The target is the plasmid stabilization system protein from Calycomorphotria hydatis.

Target sequence: MSMYRIRVMPKARRQIEQITQWYHEQASSDVAETWYSGLVDSLDALTERPDRFDLAREDDAVPFELRAMLYGSGKKRNYRVLYTIQDTEVVVLAVRHVARRDLTIDDLQDA

Starting nanobody, numbered sequentially rather than by an antibody scheme: QVQLQESGGGLVQPGGSLRLSCAASGTNLRLRNLGWYRQAPGKERELVASIFASSGAIYAESVEGRFTISRDNVKNTLYLQMNSLKPEDTAMYYCRDLRSGSWGQGTQVTVSS

Predicted structure:
Amino acid sequence: MSMYRIRVMPKARRQIEQITQWYHEQASSDVAETWYSGLVDSLDALTERPDRFDLAREDDAVPFELRAMLYGSGKKRNYRVLYTIQDTEVVVLAVRHVARRDLTIDDLQDA
Amino acid sequence: QVQLQESGGGLVQPGGSLRLSCAASGTNLRLRNLGWYRQAPGKERELVASIFASSGAIYAESVEGRFTISRDNVKNTLYLQMNSLKPEDTAMYYCRDLRSGSWGQGTQVTVSS
């Protein structure tokens, strides 16, 4: 059993739902489900040594430690998972395409 | 081979509650990422909630605050507690092992006045 739990904040939930729906519409239900289930597996795996990924480039702009994990269901890891570690929780704050602009504190506090 | 069997569906009035169960055989659910999906007539299956092996859950926005996913590792059973039910929740509900992609047979939930 991992010592950590996953908590996915409301903004990240909406982003996951939007990306999953985008794959349903632009590709297929099978592609969307592969992306979703792979993301869930990657988030669950994050509870094993959650400090192993580097600080995000936006870390200096927030009052807490911000980390980024790259994720993709295919050969390219084209999404950033933004998270922080609080006590015994891995708190997922955002899931965004890597080409998106740098996050601000406002982007992360709407959790 | 993973086998999943849903139960606990039924007819309920708006505002009522139901608890769905998903009993598993052929796998140990405590190490699995699991989900509940639903399919209303004429629509595609949609995710309702998922639960991590490490604990924690993701809910569809439409059910947030009303539904709770949980697991009992002793009984090897996944649950969905559904409160404040609405007619829009009427659907066949399925549990799924997200890694294998295995589905259960489904249990019908009907919310009607």

All structures and verdicts on binding here are computed predictions of interface quality, and none has been checked by experiment.

What happens when Asn33His puts a ring into the binder's CDR1 loop? The variant is strongly disfavored by the calculation. Asn33 rests against the target's Val40 and hydrogen-bonds to its Asp41, whereas with histidine no reliable binding arrangement emerges. The bulkier side chain may be hard to accommodate in this particular sequence, but there are no new contacts to confirm that. The starting design remains the running best.

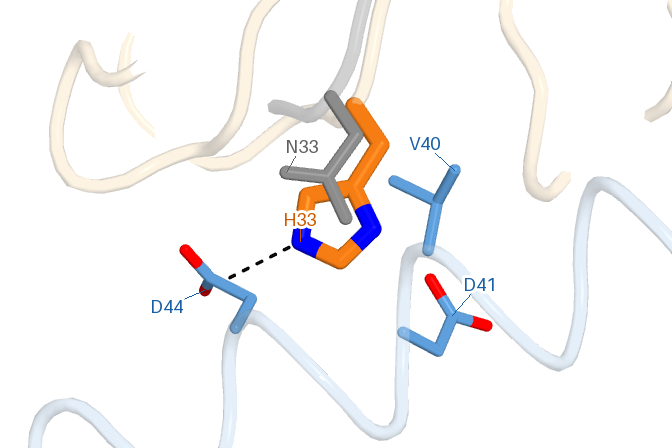
Asn33His beside target Val40, Asp41 and Asp44, with the old side chain in gray, the new one in orange and target residues in blue. Dashes in these pictures mark polar contacts in a single prediction; some don't hold up in repeat predictions, and the text doesn't count them.

How does Phe52Leu, in CDR2, compare? It is predicted to be neutral. Phe52 covers a mostly hydrophobic target patch, made of strand residues Ile6 and Val8 and helix residues Val40, Leu43 and Asp44. The smaller leucine keeps the helix contacts but no longer reaches the strand. Elsewhere, binder Ser54 leaves target Thr47, while the backbone of binder Leu98 gains a hydrogen bond to target Ser37. The gain may offset the losses, and phenylalanine stays.

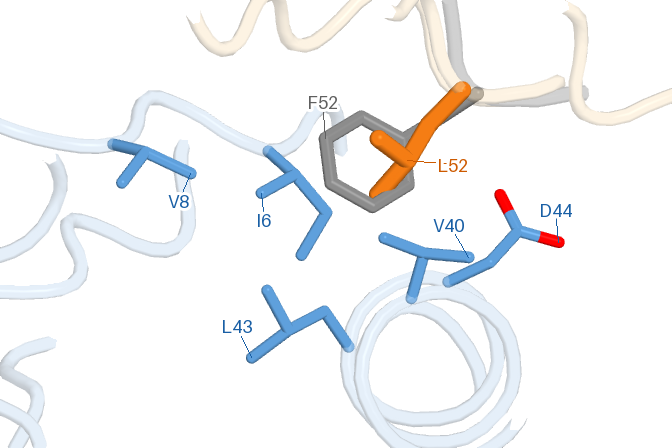
Phe52Leu with target Ile6, Val8, Val40, Leu43 and Asp44.

What does Gly56Lys do, further along CDR2? The prediction is that it is severely deleterious. Gly56 only grazes target Ile6, and the lysine variant cannot be placed on the target with confidence. A long, charged side chain may lack room beside the target strand, or the loop may depend on glycine's backbone freedom.

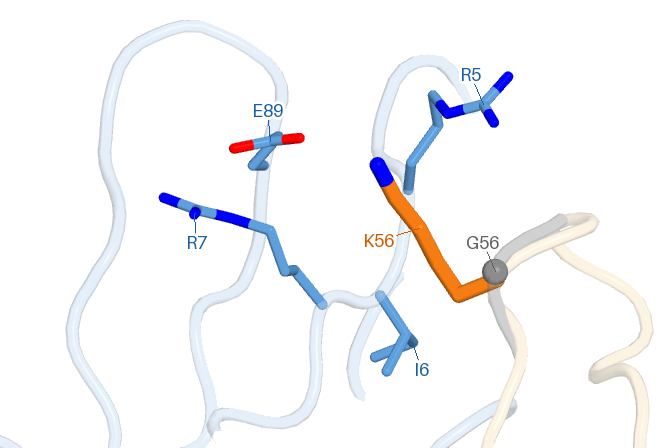
Gly56Lys overlaid on the earlier design's pose, near target Arg5, Ile6, Arg7 and Glu89.

How does CDR3 respond to Leu98Pro? The calculation heavily disfavors it. Leu98 makes only light contact with target Tyr36, Ser37 and Val40, yet replacing it leaves no dependable model of the complex. Proline restricts the backbone and removes its amide hydrogen, so a distorted loop is a plausible cause.

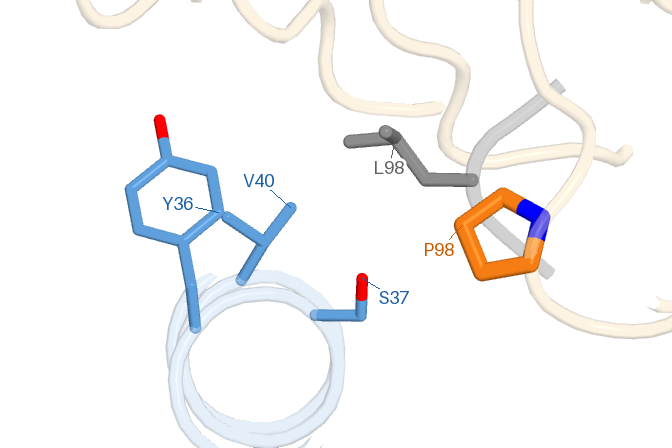
Leu98Pro next to target Tyr36, Ser37 and Val40.

What about a branched side chain in CDR2, with Ala57Val? This mutation is predicted to be beneficial, and the variant becomes the running best. Alanine brushes target Arg13, and valine adds only a faint contact with target Val8. More happens next door, where binder Ile58 now packs against target Arg13 and Tyr36, suggesting that valine helps position its neighbor. The backbone bond from binder Leu98 to target Ser37 also appears, and binder Ser54 leaves target Thr47, but both shifts accompanied the neutral Phe52Leu too.

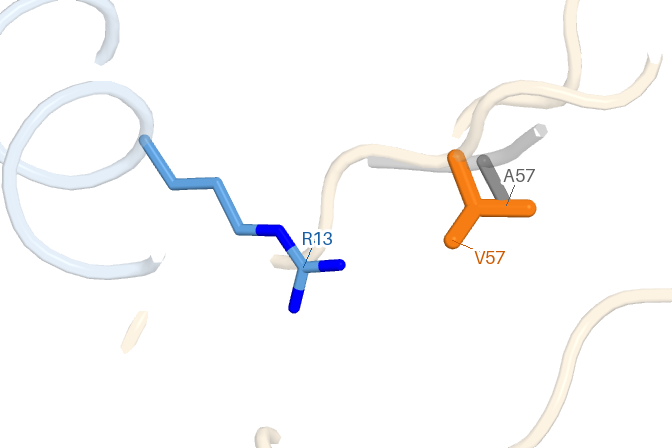
Ala57Val alongside target Arg13.

What comes of changing three consecutive CDR2 residues, with Phe52His, Ala53Arg and Ser54Gln? Together they are strongly disfavored by the calculation. In the running best, Phe52 covers the hydrophobic patch, Ala53 skims target Asp44, and Ser54 holds that aspartate through backbone and side-chain hydrogen bonds. The variant has no trustworthy docked structure. A more polar ring and two longer side chains could each upset this compact arrangement, so none can be singled out.

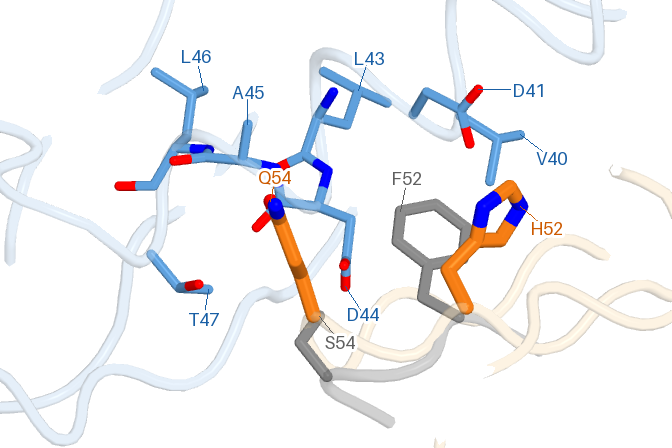
Phe52His and Ser54Gln overlaid on the earlier design's pose, with target residues including Val40, Leu43, Asp44 and Thr47.

Does the single hydroxyl added by Phe52Tyr matter? It does, and is predicted to be highly deleterious. Phenylalanine's packing across the target's strand and helix gives way to an uncertain placement of the whole binder. Since leucine is tolerated here, the likely problem is tyrosine's extra length or the cost of burying a polar group among nonpolar side chains.

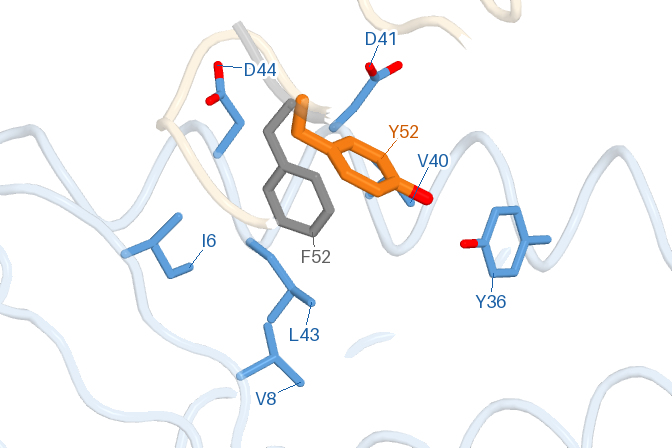
Phe52Tyr overlaid on the earlier design's pose, among target residues including Ile6, Val8, Val40 and Leu43.

What is the effect of Leu29Phe, in CDR1? The calculation favors it, so it joins Ala57Val in the running best. Neither residue touches the target consistently, and the one new interaction is a hydrogen bond from binder Ser55 to target Arg5. Phenylalanine may alter how the binder's loops pack, but the contacts do not really explain the gain.

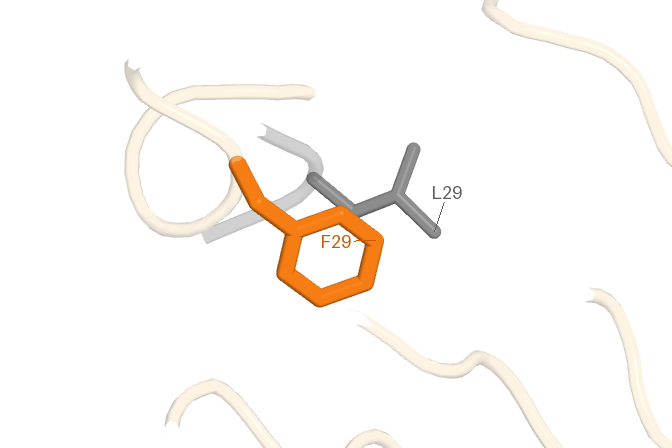
Leu29Phe, with no target residue close enough to be drawn.

And a negative charge in the same loop, with Leu31Asp? This one is predicted to be deleterious and is not kept. Position 31 has no lasting target contact before or after, so the effect is probably indirect. The binder loses hydrogen bonds from Ser55 to target Arg5 and from Leu98 to target Ser37, while its Glu44 gains one to target Ser29.

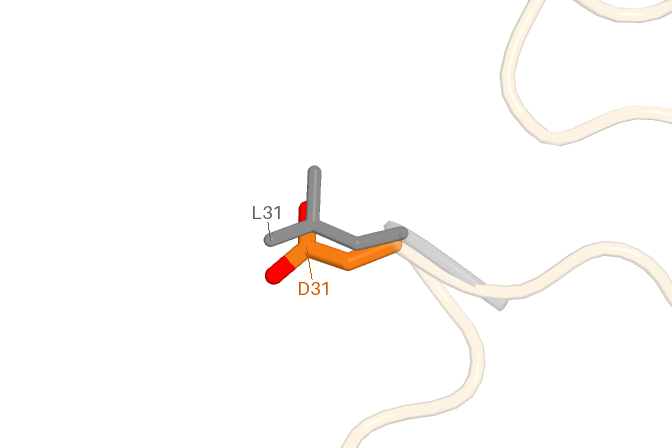
Leu31Asp, with no target residue near enough to appear.

How do Arg30Met in CDR1 and Ala53Phe and Ser55Val in CDR2 fare as a set? They are sharply disfavored by the calculation. Beforehand, Arg30 has no regular partner on the target, Ala53 lies lightly against target Asp44, and Ser55 bonds to target Arg5. Afterward, no convincing complex is found. Phenylalanine might crowd the aspartate, and valine cannot make serine's side-chain hydrogen bond, but the three effects cannot be separated.

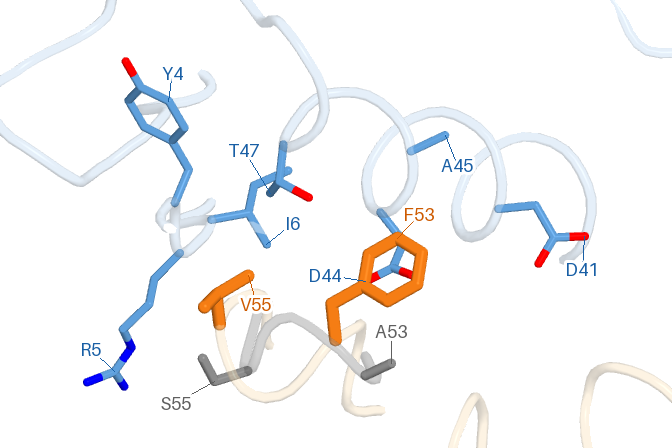
Ala53Phe and Ser55Val overlaid on the earlier design's pose, near target residues including Arg5, Asp44 and Thr47.

What does a small polar addition to CDR2, Gly56Ser, achieve? It is predicted to be deleterious. Serine does more locally than glycine, packing against target Ile6 and hydrogen-bonding to its backbone. However, binder Phe52 loses target Val8, binder Ser55 loses target Arg5, and binder Ile58 loses target Arg13. Taken with the lysine result, this suggests that a side chain here displaces the surrounding loop. Glycine is retained.

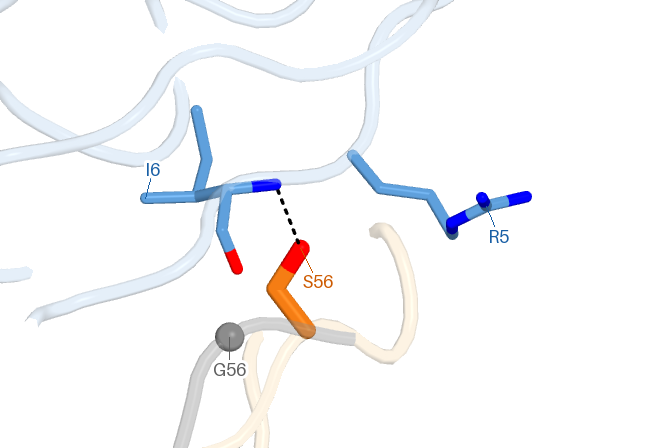
Gly56Ser beside target Arg5 and Ile6.

What follows from Ala53Pro, also in CDR2? The calculation disfavors it by a wide margin. Alanine has only a glancing contact with target Asp44, and the proline variant's position on the target is unresolved. Proline may bend the backbone between Phe52 and Ser54, both of which engage the target closely.

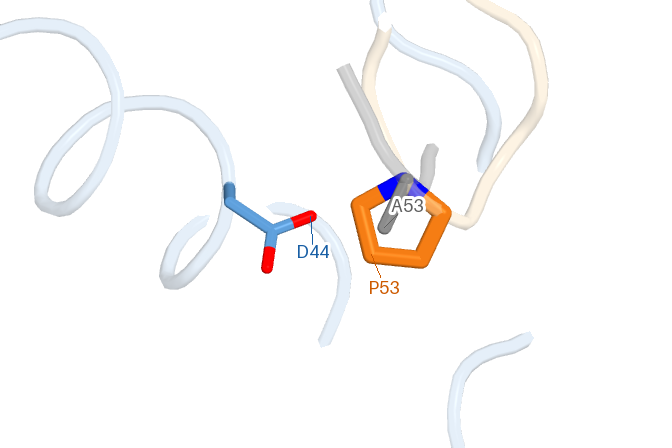
Ala53Pro next to target Asp44.

Does a larger ring at the end of CDR2, Tyr59Trp, make a difference? It comes out neutral in the prediction, and tyrosine stays. Tyr59 makes a backbone hydrogen bond with target Arg14, whereas tryptophan leans on target Arg13. The bond from binder Ser55 to target Arg5 also disappears, so the new packing may roughly balance the lost bonds.

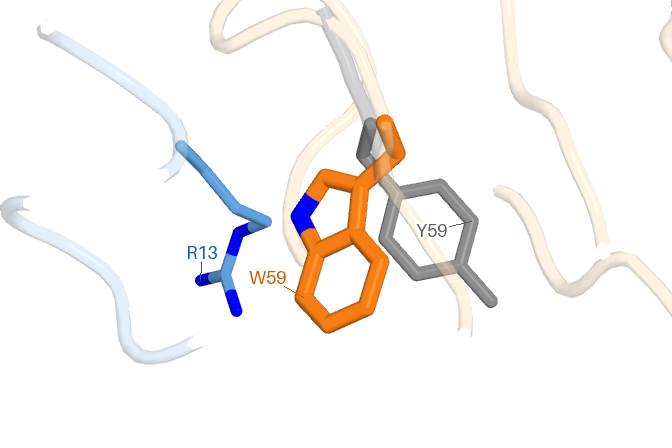
Tyr59Trp alongside target Arg13.

How does tryptophan do in the middle of CDR2, as Ser55Trp? Here it is predicted to be very deleterious. Serine's hydroxyl, a partner for target Arg5, is removed, and no credible binding mode remains. The neutral Tyr59Trp also lost that bond, which makes tryptophan's bulk the likelier cause.

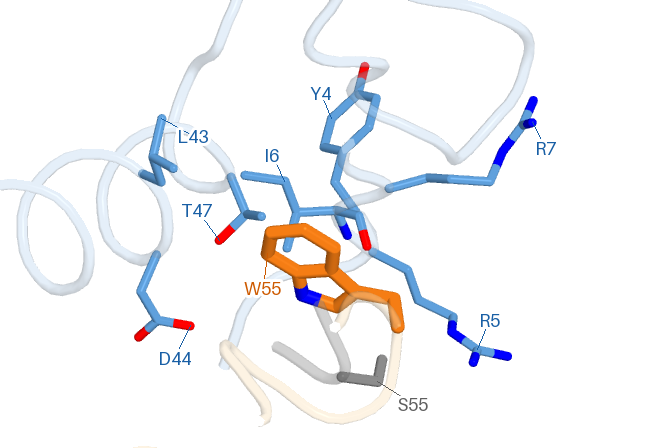
Ser55Trp overlaid on the earlier design's pose, with target residues including Arg5, Ile6, Leu43 and Thr47.

What if all three loops change at once, through Asn33His, Ser55Gly and Gly101Lys? The combination is favored by the calculation and becomes the running best. His33 keeps asparagine's contact with target Val40 and its hydrogen bond to Asp41, and adds packing against Asp41 and Asp44 on the same helix. Gly55 gives up the bond to target Arg5, while Lys101 in CDR3 forms a salt bridge with target Asp30. Binder Leu98 takes over from Ile58 against target Tyr36, and binder Tyr37 loses its hold on target Glu33.

No single mutation can take the credit. Asn33His alone was strongly disfavored in the starting design, so its effect appears to depend on context. The two accompanying mutations, or the two adopted earlier, may allow the ring to fit.

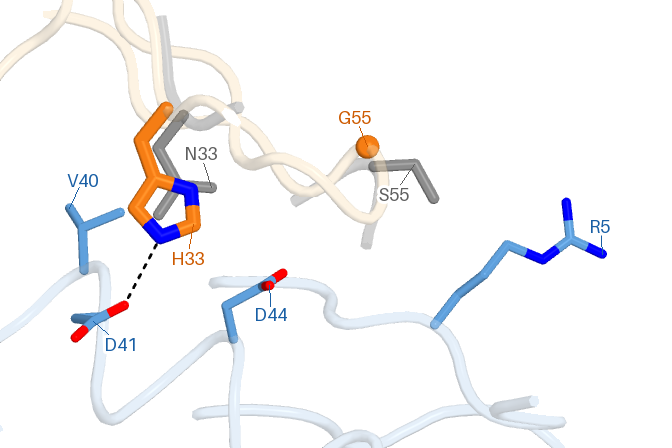
Asn33His and Ser55Gly with target Arg5, Val40, Asp41 and Asp44.

What results from combining Ser50Phe and Val57Met in CDR2 with Arg96Lys in CDR3? The trio is predicted to be strongly deleterious. Ser50 touches and hydrogen-bonds to target Tyr36, whereas phenylalanine lies against target Val40 instead. Met57, like valine, makes only slight contacts. Lys96 keeps arginine's charge but loses its salt bridge to target Glu33, perhaps for lack of reach.

Elsewhere, binder Glu61 gains a salt bridge to target Arg14, and binder Leu98 meets target Ser37. Against that, binder His33 and Leu47 stop packing against target Asp41 and Tyr36, respectively, and binder Glu44 loses a hydrogen bond to target His24. Such scattered changes suggest a shifted interface, with no one mutation clearly responsible.

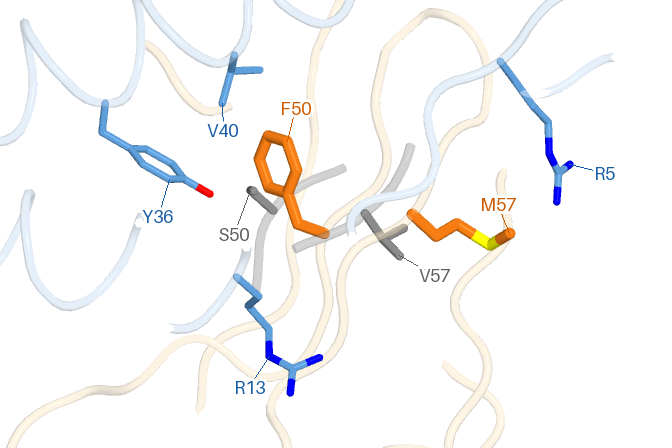
Ser50Phe and Val57Met with target Arg5, Arg13, Tyr36 and Val40.

The best design overall carries Leu29Phe, Asn33His, Ser55Gly, Ala57Val and Gly101Lys. The calculation strongly favors it over the start, and its interface is predicted with confidence.

Final sequence: QVQLQESGGGLVQPGGSLRLSCAASGTNFRLRHLGWYRQAPGKERELVASIFASGGVIYAESVEGRFTISRDNVKNTLYLQMNSLKPEDTAMYYCRDLRSKSWGQGTQVTVSS

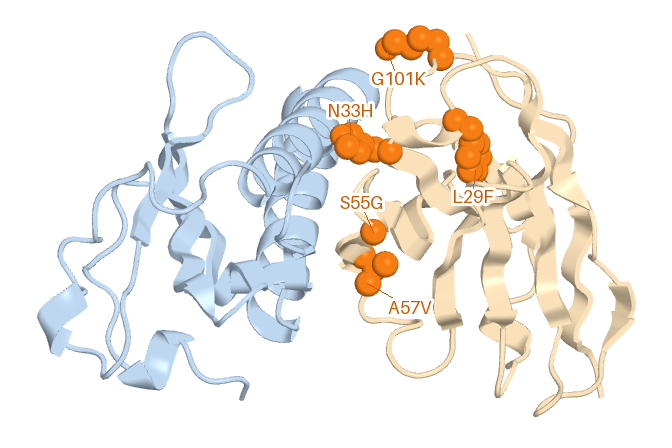
The whole final complex, with the target in pale blue, the binder in pale orange and side chains that differ from the start as orange spheres.

Against this target, the predictions favor a nonpolar center bordered by polar and charged partners. Binder position 52 suits phenylalanine or leucine over the target patch around Val40 and Leu43, with further hydrophobic packing from binder Leu47, Ile58 and Leu98. Small serines at binder positions 50 and 54 supply hydrogen bonds to target Tyr36 and Asp44. Position 33 bonds to target Asp41 through asparagine or, in the final sequence context, histidine. The binder's positive Arg96, Arg99 and Lys101 pair with target Glu33, Asp41 and Asp30, respectively, and its Glu64 pairs with target Arg13.

The predictions also favor binder Phe29 and Val57, which seem to help indirectly, and a compact CDR2 with alanine at 53, glycine or serine at 55 and glycine at 56. They argue against tyrosine at 52, tryptophan at 55, aspartate at 31 and proline at 53 or 98.